Mutating a minibinder against an Actinomycetes DUF3263 protein

Target, a DUF3263 domain-containing protein or one domain of it: MLTPDDVAILDFEAAAPRSLGAKEEAIRRTLGLSPVRYYQRLNVLIDSADALAARPQLVRRLQRVRDQRSL

Starting binder, 92 residues: MALTKAEKELKKILKKELPEQTETADEFVDLVAQQREAGAKAKIRVEVEGDIVELEIEDGELKLKIKLGKNAKEALRQLIPQFVFSVGRKAQ

Folding the sequences together gives this model.
């Protein structure tokens, strides 16, 4: 079961600015998180069955991006 | 946790190039140090139009290769998600 904060992180990622500078500023303003905390939370959600069920297209896209960048 | 010389250098570079995000630099370098102490193995290479940041953790050591110019901010900003995603899939 996703918390409201989990859903907010996923929905933010789906609509995030492409510019990393703008994204990091929006993370702090909108979510109250540092970029480090944000990406740590997002990385946990990428492997969550509840997140996949709730936002399947987003989570599968993020899994592909992560798999392409690391072994 | 006591930072290595390489981790102190990384923190200094992050604070110099991203002065609006000094708290983030502290948090990121602490994460890098925690992963190094935990025995993580990771190699990250970011390249933006000739600017290079390589970060490698192996055998309890951090190695940096840094060549920065006009694209330094972008190269350093990419480092955070790439590192977090790399270590989150392998070592615990």
């Amino acid at each position: 079961m996703l918390t409201p904060d989990d859903v907010a992180i996923l929905d933010f990622e789906a609509a995030a600015p492409r510019s990393l500078g703008a994204k990091e500023e929006a993370i702090r303003r909108t979510l109250g998180l540092s970029p480090v905390r944000y990406y740590q939370r997002l990385n946990v959600l990428i492997d969550s069955a509840d997140a996949l069920a709730a936002r399947p297209q987003l989570v599968r896209r993020l899994q592909r991006v992560r798999d392409q960048r690391s072994l | 946790m006591a930072l290595t010389k390489a981790e102190k250098e990384l923190k200094k570079i992050l604070k110099k190039e991203l002065p609006e995000q000094t708290e983030t630099a502290d948090e990121f370098v602490d994460l890098v140090a925690q992963q190094r102490e935990a025995g993580a193995k990771a190699k990250i290479r970011v390249e933006v139009e000739g600017d290079i940041v390589e970060l490698e953790i192996e055998d309890g050591e951090l190695k940096l290769k840094i060549k920065l110019g006009k694209n330094a901010k972008e190269a350093l900003r990419q480092l955070i998600p790439q590192f977090v995603f790399s270590v989150g899939r392998k070592a615990q």

The site was mostly helical. The binder's second helix lay against target S34 to R37, its third helix ran from target L20 and E24 toward Y39 and Q40, and the loop after that helix reached target N43, I46 and R66. All structures and effects here came from computer prediction, and none was measured. Each round mutated the parent sequence, meaning the best binder so far.

Round 1. G88P replaced a glycine in the binder's C-terminal loop that grazed target N43. The variant was predicted to bind better and became the parent sequence. P88 made no lasting contact, so the benefit may have come from proline restricting a flexible backbone.

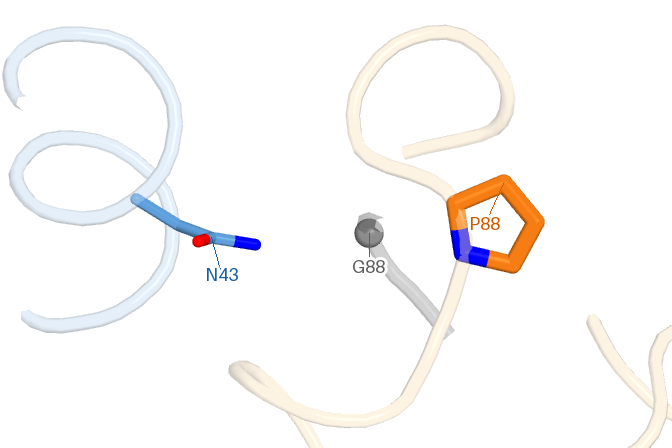
G88P near target N43, with the old side chain gray, the new one orange and target residues blue. In every panel, a dashed line is a polar contact in that particular model; the discussion ignores those that don't recur across predictions.

Round 2. D30E lengthened an acidic side chain in helix 2 that had no stable target contact. Predicted binding was about the same, and the mutation was dropped. E30 stayed off the target too, which probably explained the indifference.

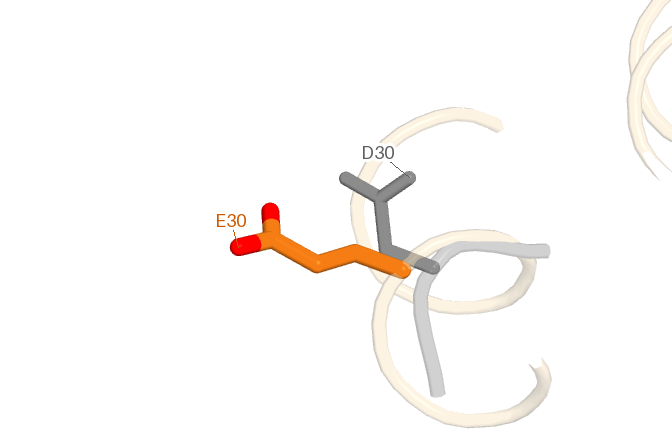
D30E, with no target residue close enough to draw.

Round 3. R89M removed a loop arginine that formed a salt bridge with target D47 and packed on target N43 and the like-charged R66. This version was predicted to bind worse and was discarded. M89 rested on target N43 and V44, but losing the salt bridge apparently outweighed any relief from repulsion.

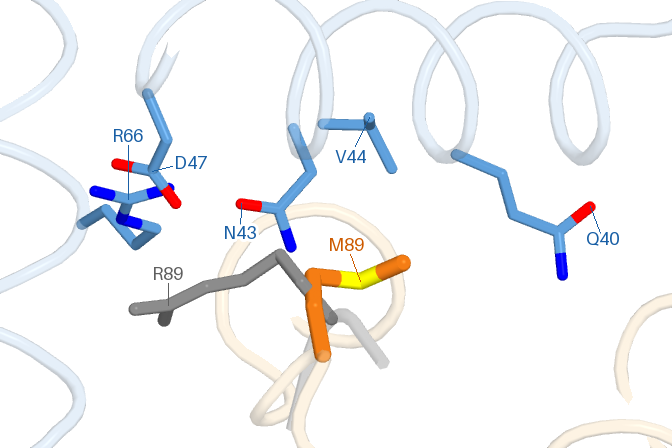
R89M with target Q40, N43, V44, D47 and R66.

Round 4. L31F+R45Q+F85L+R89A changed four binder residues. L31 in helix 2 brushed target V36 and Q40, R45 in strand 1 was off the interface, F85 in the loop packed on target L42, N43 and R66, and R89 paired with target D47. The combination was predicted to bind worse and was dropped. F31 packed on target V36 and Q40, but L85 reached only target Y39 and N43, and A89 could form no salt bridge. Binder R77 also lost its bridge to target E24. Several losses could have contributed.

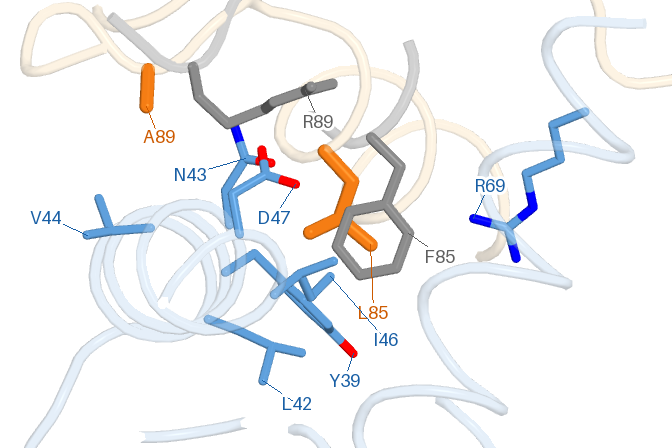
F85L and R89A with target Y39, L42, N43, V44, I46, D47 and R69.

Round 5. F85Y added a hydroxyl to the ring lying on target L42, N43 and R66. With predicted binding essentially unchanged, the parent sequence stayed. Y85 packed on target N43, I46 and R66, suggesting that either aromatic ring suited this pose.

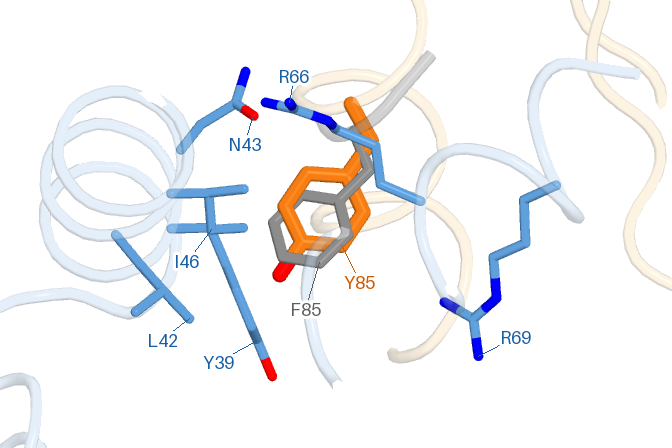
F85Y with target Y39, L42, N43, I46, R66 and R69.

Round 6. L31N+I44E made two hydrophobic residues polar. L31 lightly touched target V36 and Q40, and I44 in strand 1 grazed target R69. The pair was predicted to bind worse and was not kept. N31 only brushed target Q40, E44 found no partner, and binder Q21 and T24 lost target E24 and P35, respectively. Disturbed packing within the binder may have shifted that edge.

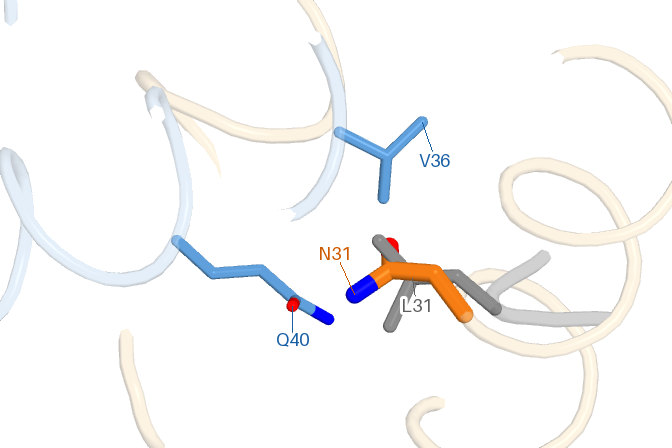
L31N with target V36 and Q40.

Round 7. L31F, alone this time, enlarged the leucine at the margin of target V36 and Q40. The result was predicted to bind worse, so leucine stayed. F31 packed on target Q40, while binder I80 lost target V36 and binder R77 stopped packing on target E24. The ring perhaps nudged helix 3 out of place.

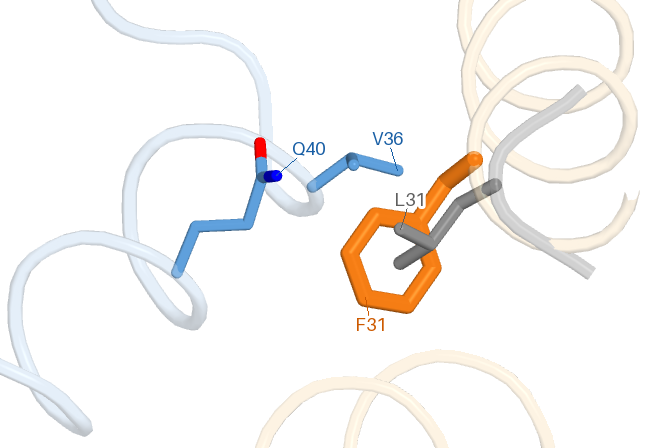
L31F with target V36 and Q40.

Round 8. G39R+V87P altered two loops, where G39 had no regular target contact and V87 skimmed target N43. Predicted to bind better, this became the parent sequence. R39 stayed off the interface, whereas P87 packed on target R66 and S70. Binder P81 and F85 gained backbone hydrogen bonds to target R69, and F85 picked up target Y39. Consecutive prolines plausibly shaped the loop to fit, although neither mutation was tested alone.

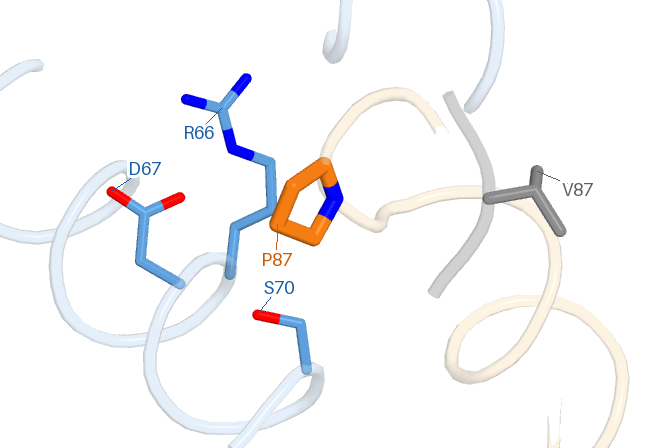
V87P with target R66, D67 and S70, the old binder overlaid on the new pose.

Round 9. S86M replaced a loop serine whose backbone hydrogen-bonded to target N43. The mutant was predicted to bind worse and was set aside. M86 kept the bond, but neighboring F85 lost target Y39, hinting that the extra bulk unsettled the loop.

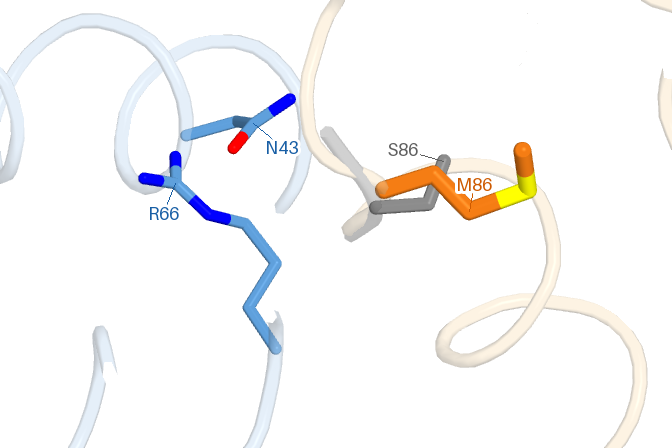
S86M with target N43 and R66.

Round 10. F85L removed the ring that now packed on target Y39, L42, N43, I46, L62 and R66, at a position whose backbone bonded to target R69. This was predicted to bind far worse, and F85 stayed. Leucine held only target Y39, L42 and N43, and the backbone bonds from binder 81, 85 and 86 disappeared. It seemed too short to span the pocket and hold the loop down.

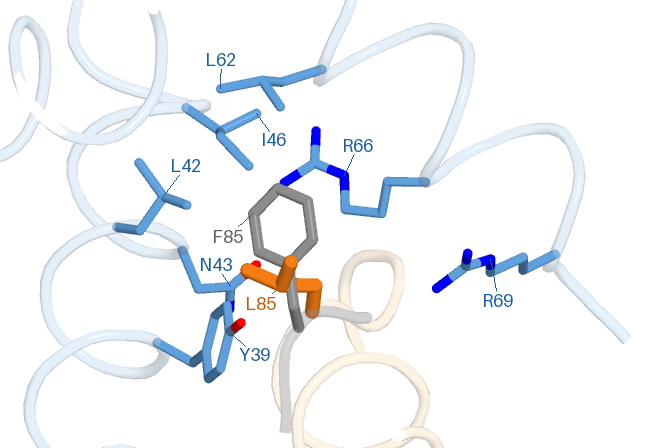
F85L with target Y39, L42, N43, I46, L62, R66 and R69.

Round 11. Q21D+L31F+I80T+F85I changed loop residue Q21, which hydrogen-bonded to target E24; L31, which grazed target Q40; I80 in helix 3, which brushed target V36 and Y39; and F85 in its pocket. The set was predicted to bind worse and was dropped. D21 gained a salt bridge to target R28 but sat near the like-charged E24. F31 and T80 packed more closely on their old neighbors, while I85 missed target L62 and binder S86 lost its bond to target N43. No single cause could be isolated.

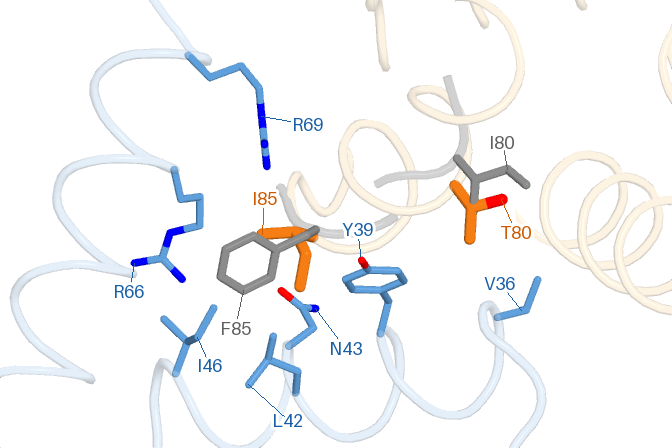
F85I and I80T with target V36, Y39, L42, N43, I46, R66 and R69.

Round 12. E74I+Q78L+V84I+S86Q ran along helix 3 into the loop. E74 grazed target L20, Q78 packed on it, V84 sat on target Y39 and Q40, and S86 bonded to target N43. The variant was predicted to bind far worse and was discarded. I74 made no contact, L78 kept target L20, and I84 added target V36 and a backbone bond to N43. However, Q86 lost its own bond, and binder R77 stopped packing on target G21 and E24. Bulk at 84 or 86 may have unseated the helix.

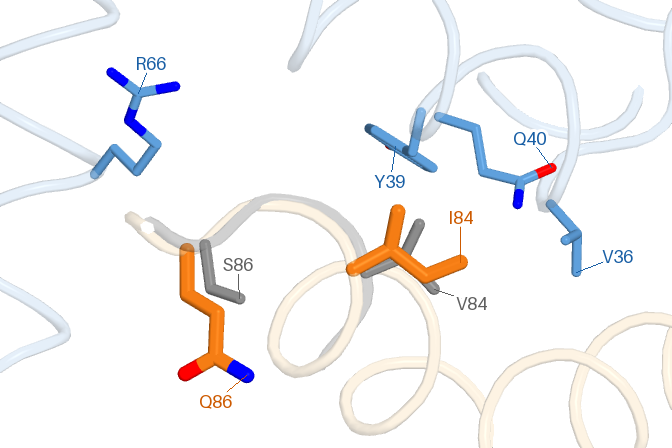
V84I and S86Q with target V36, Y39, Q40 and R66.

Round 13. K63R swapped basic residues in strand 3, away from the interface. It was predicted to bind about equally well and was not adopted. R63 kept the charge and likewise had no target partner.

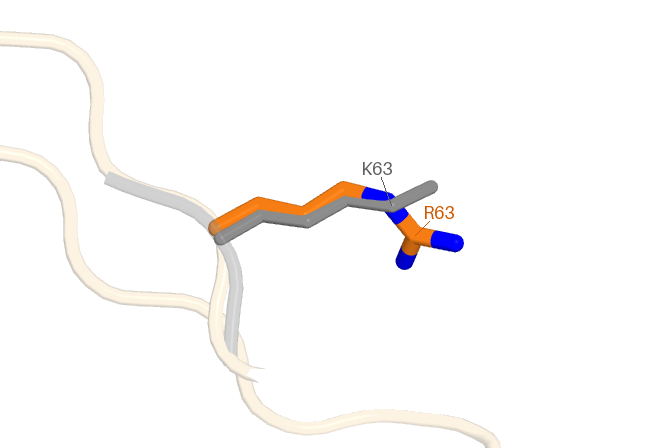
K63R, with no target residue near enough to show.

Round 14. Q21L+F28Y+R77Q+F85W involved Q21, bonded to target E24; F28 in helix 2, skimming target V36; R77 in helix 3, packed on target L20, G21 and E24 with a salt bridge to the last; and the pocket residue F85. The design was predicted to bind far worse and was dropped. Its placement was too uncertain to assign contacts. Losing arginine's charge and crowding the pocket with tryptophan were both plausible causes.

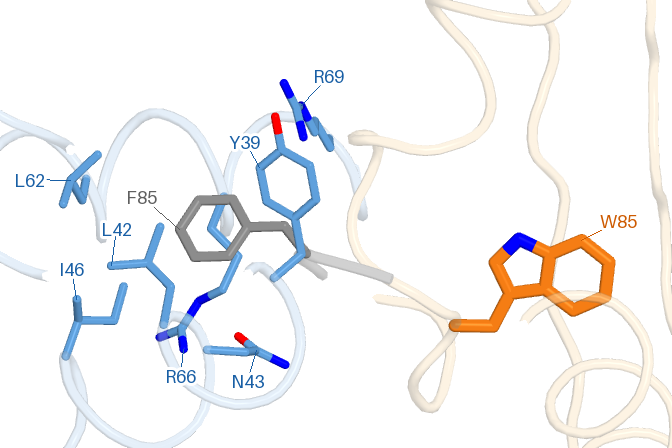
F85W with target Y39, L42, N43, I46, L62, R66 and R69, the variant overlaid on the earlier pose.

Round 15. L3E+Q21L+K63R+K65R changed Q21, the hydrogen-bond partner of target E24, plus three residues off the interface: L3 near the N-terminus and both lysines in strand 3. Together they were predicted to bind better, giving a new parent sequence. L21 only brushed target E24, R28 and P35, and the others remained out of contact. The contacts did not explain the gain, and K63R alone had made little difference.

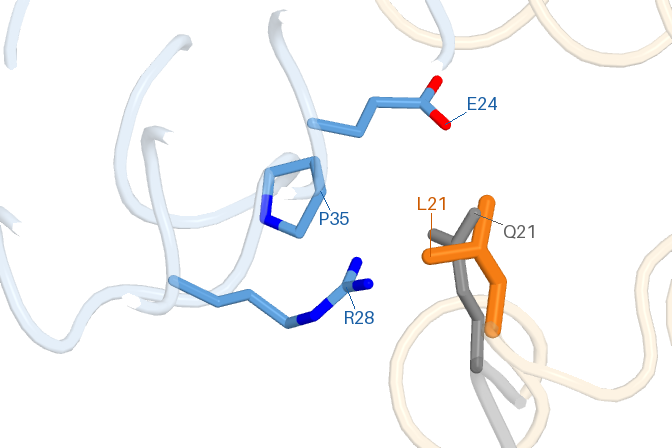
Q21L with target E24, R28 and P35.

Round 16. E27L+V84H changed both contacting helices. E27 hydrogen-bonded to target S34, packed on V36 and formed a salt bridge with R37, while binder V84 rested on target Y39 and Q40. The pair was predicted to bind far worse and was not kept. No reliable binding arrangement emerged. Leucine could not supply glutamate's polar bonds, and histidine may have been too large for the valine's place.

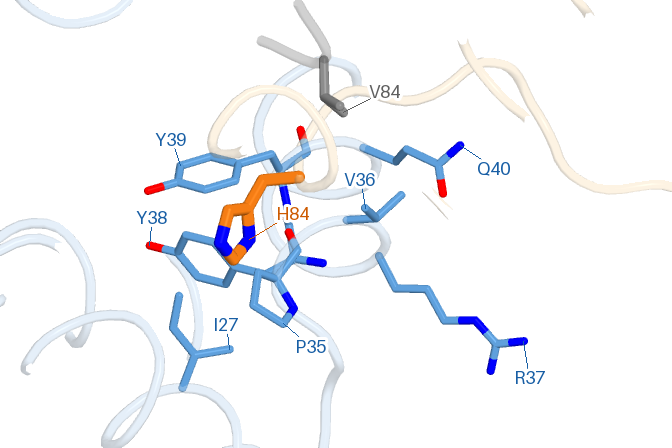
V84H with target I27 and P35 through Q40, the variant overlaid on the earlier pose.

Round 17. Q82A+F85Y trimmed a helix 3 glutamine that grazed target R69 and revisited the pocket phenylalanine. This variant was predicted to bind far worse, leaving the parent sequence unchanged. A82 still brushed target R69. Y85 hydrogen-bonded to the backbone of target L62 but lost target Y39 and the bond to R69. Tyrosine had been tolerated in round 5, so either the reshaped loop accommodated it less well or Q82A contributed.

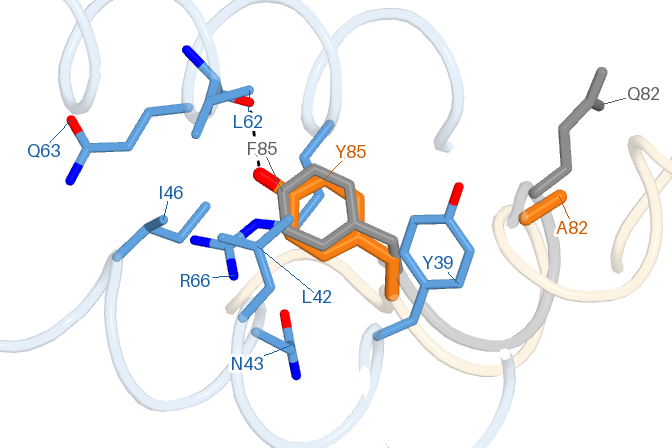
F85Y and Q82A with target Y39, L42, N43, I46, L62, Q63 and R66.

Round 18. L21A+P81A+Q82D+V84F changed L21, lightly touching target E24, R28 and P35, and three helix 3 residues. P81 packed on target Y39 and bonded to R69, Q82 grazed target R69, and V84 sat on target Y39 and Q40. The combination was predicted to bind far worse and was discarded. A21 only brushed target R28, D82 gained a salt bridge to target R69, and F84 added target V36. But A81 lost the backbone bond, and binder F85 lost target Y39 and L62. The larger residue at 84 or the missing proline may have displaced F85.

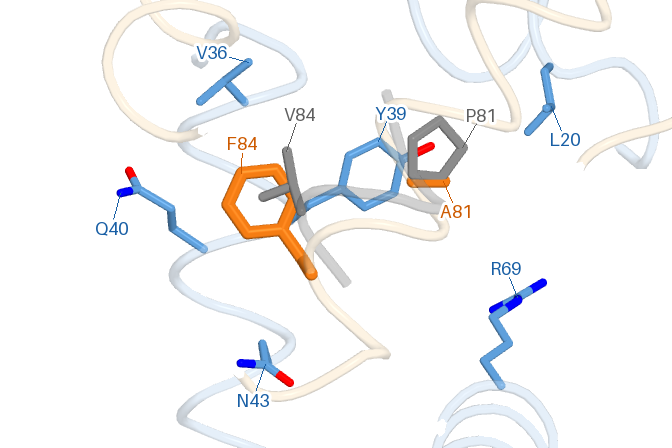
V84F and P81A with target L20, V36, Y39, Q40, N43 and R69.

The best design came from round 15 and carried L3E+Q21L+G39R+K63R+K65R+V87P+G88P. It was predicted to bind far better than the start, with a confidently modelled interface.

Final binder: MAETKAEKELKKILKKELPELTETADEFVDLVAQQREARAKAKIRVEVEGDIVELEIEDGELRLRIKLGKNAKEALRQLIPQFVFSPPRKAQ

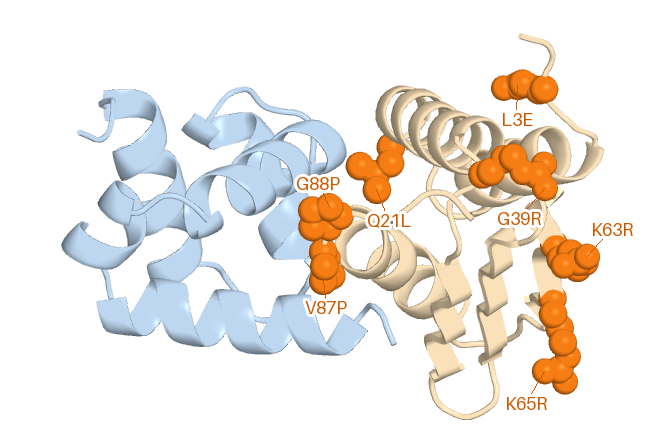
The final complex, with the target pale blue, the binder pale orange and side chains that differ from the start as orange spheres.

Overall, the predictions favored phenylalanine at binder 85, filling the pocket of target Y39, L42, N43, I46, L62 and R66. They favored following it with a small S86, bonded through its backbone to target N43, and prolines at 87 and 88, the first lying on target R66, D67 and S70. Compact P81 and V84 covered target Y39, with P81 also bonding to target R69, while binder T24 and Q78 rested on target P35 and L20, respectively. Complementary charges came from binder E27 against target R37 and binder R77 against target E24, though both were mutated only alongside other changes.

The predictions argued against aliphatic residues at 85, extra bulk at 31 and 86, and removing R89 while it paired with target D47. Larger residues at 84 also looked risky, with only combinations as evidence. A new contact often failed to pay when it came with losses around binder F85 or R77.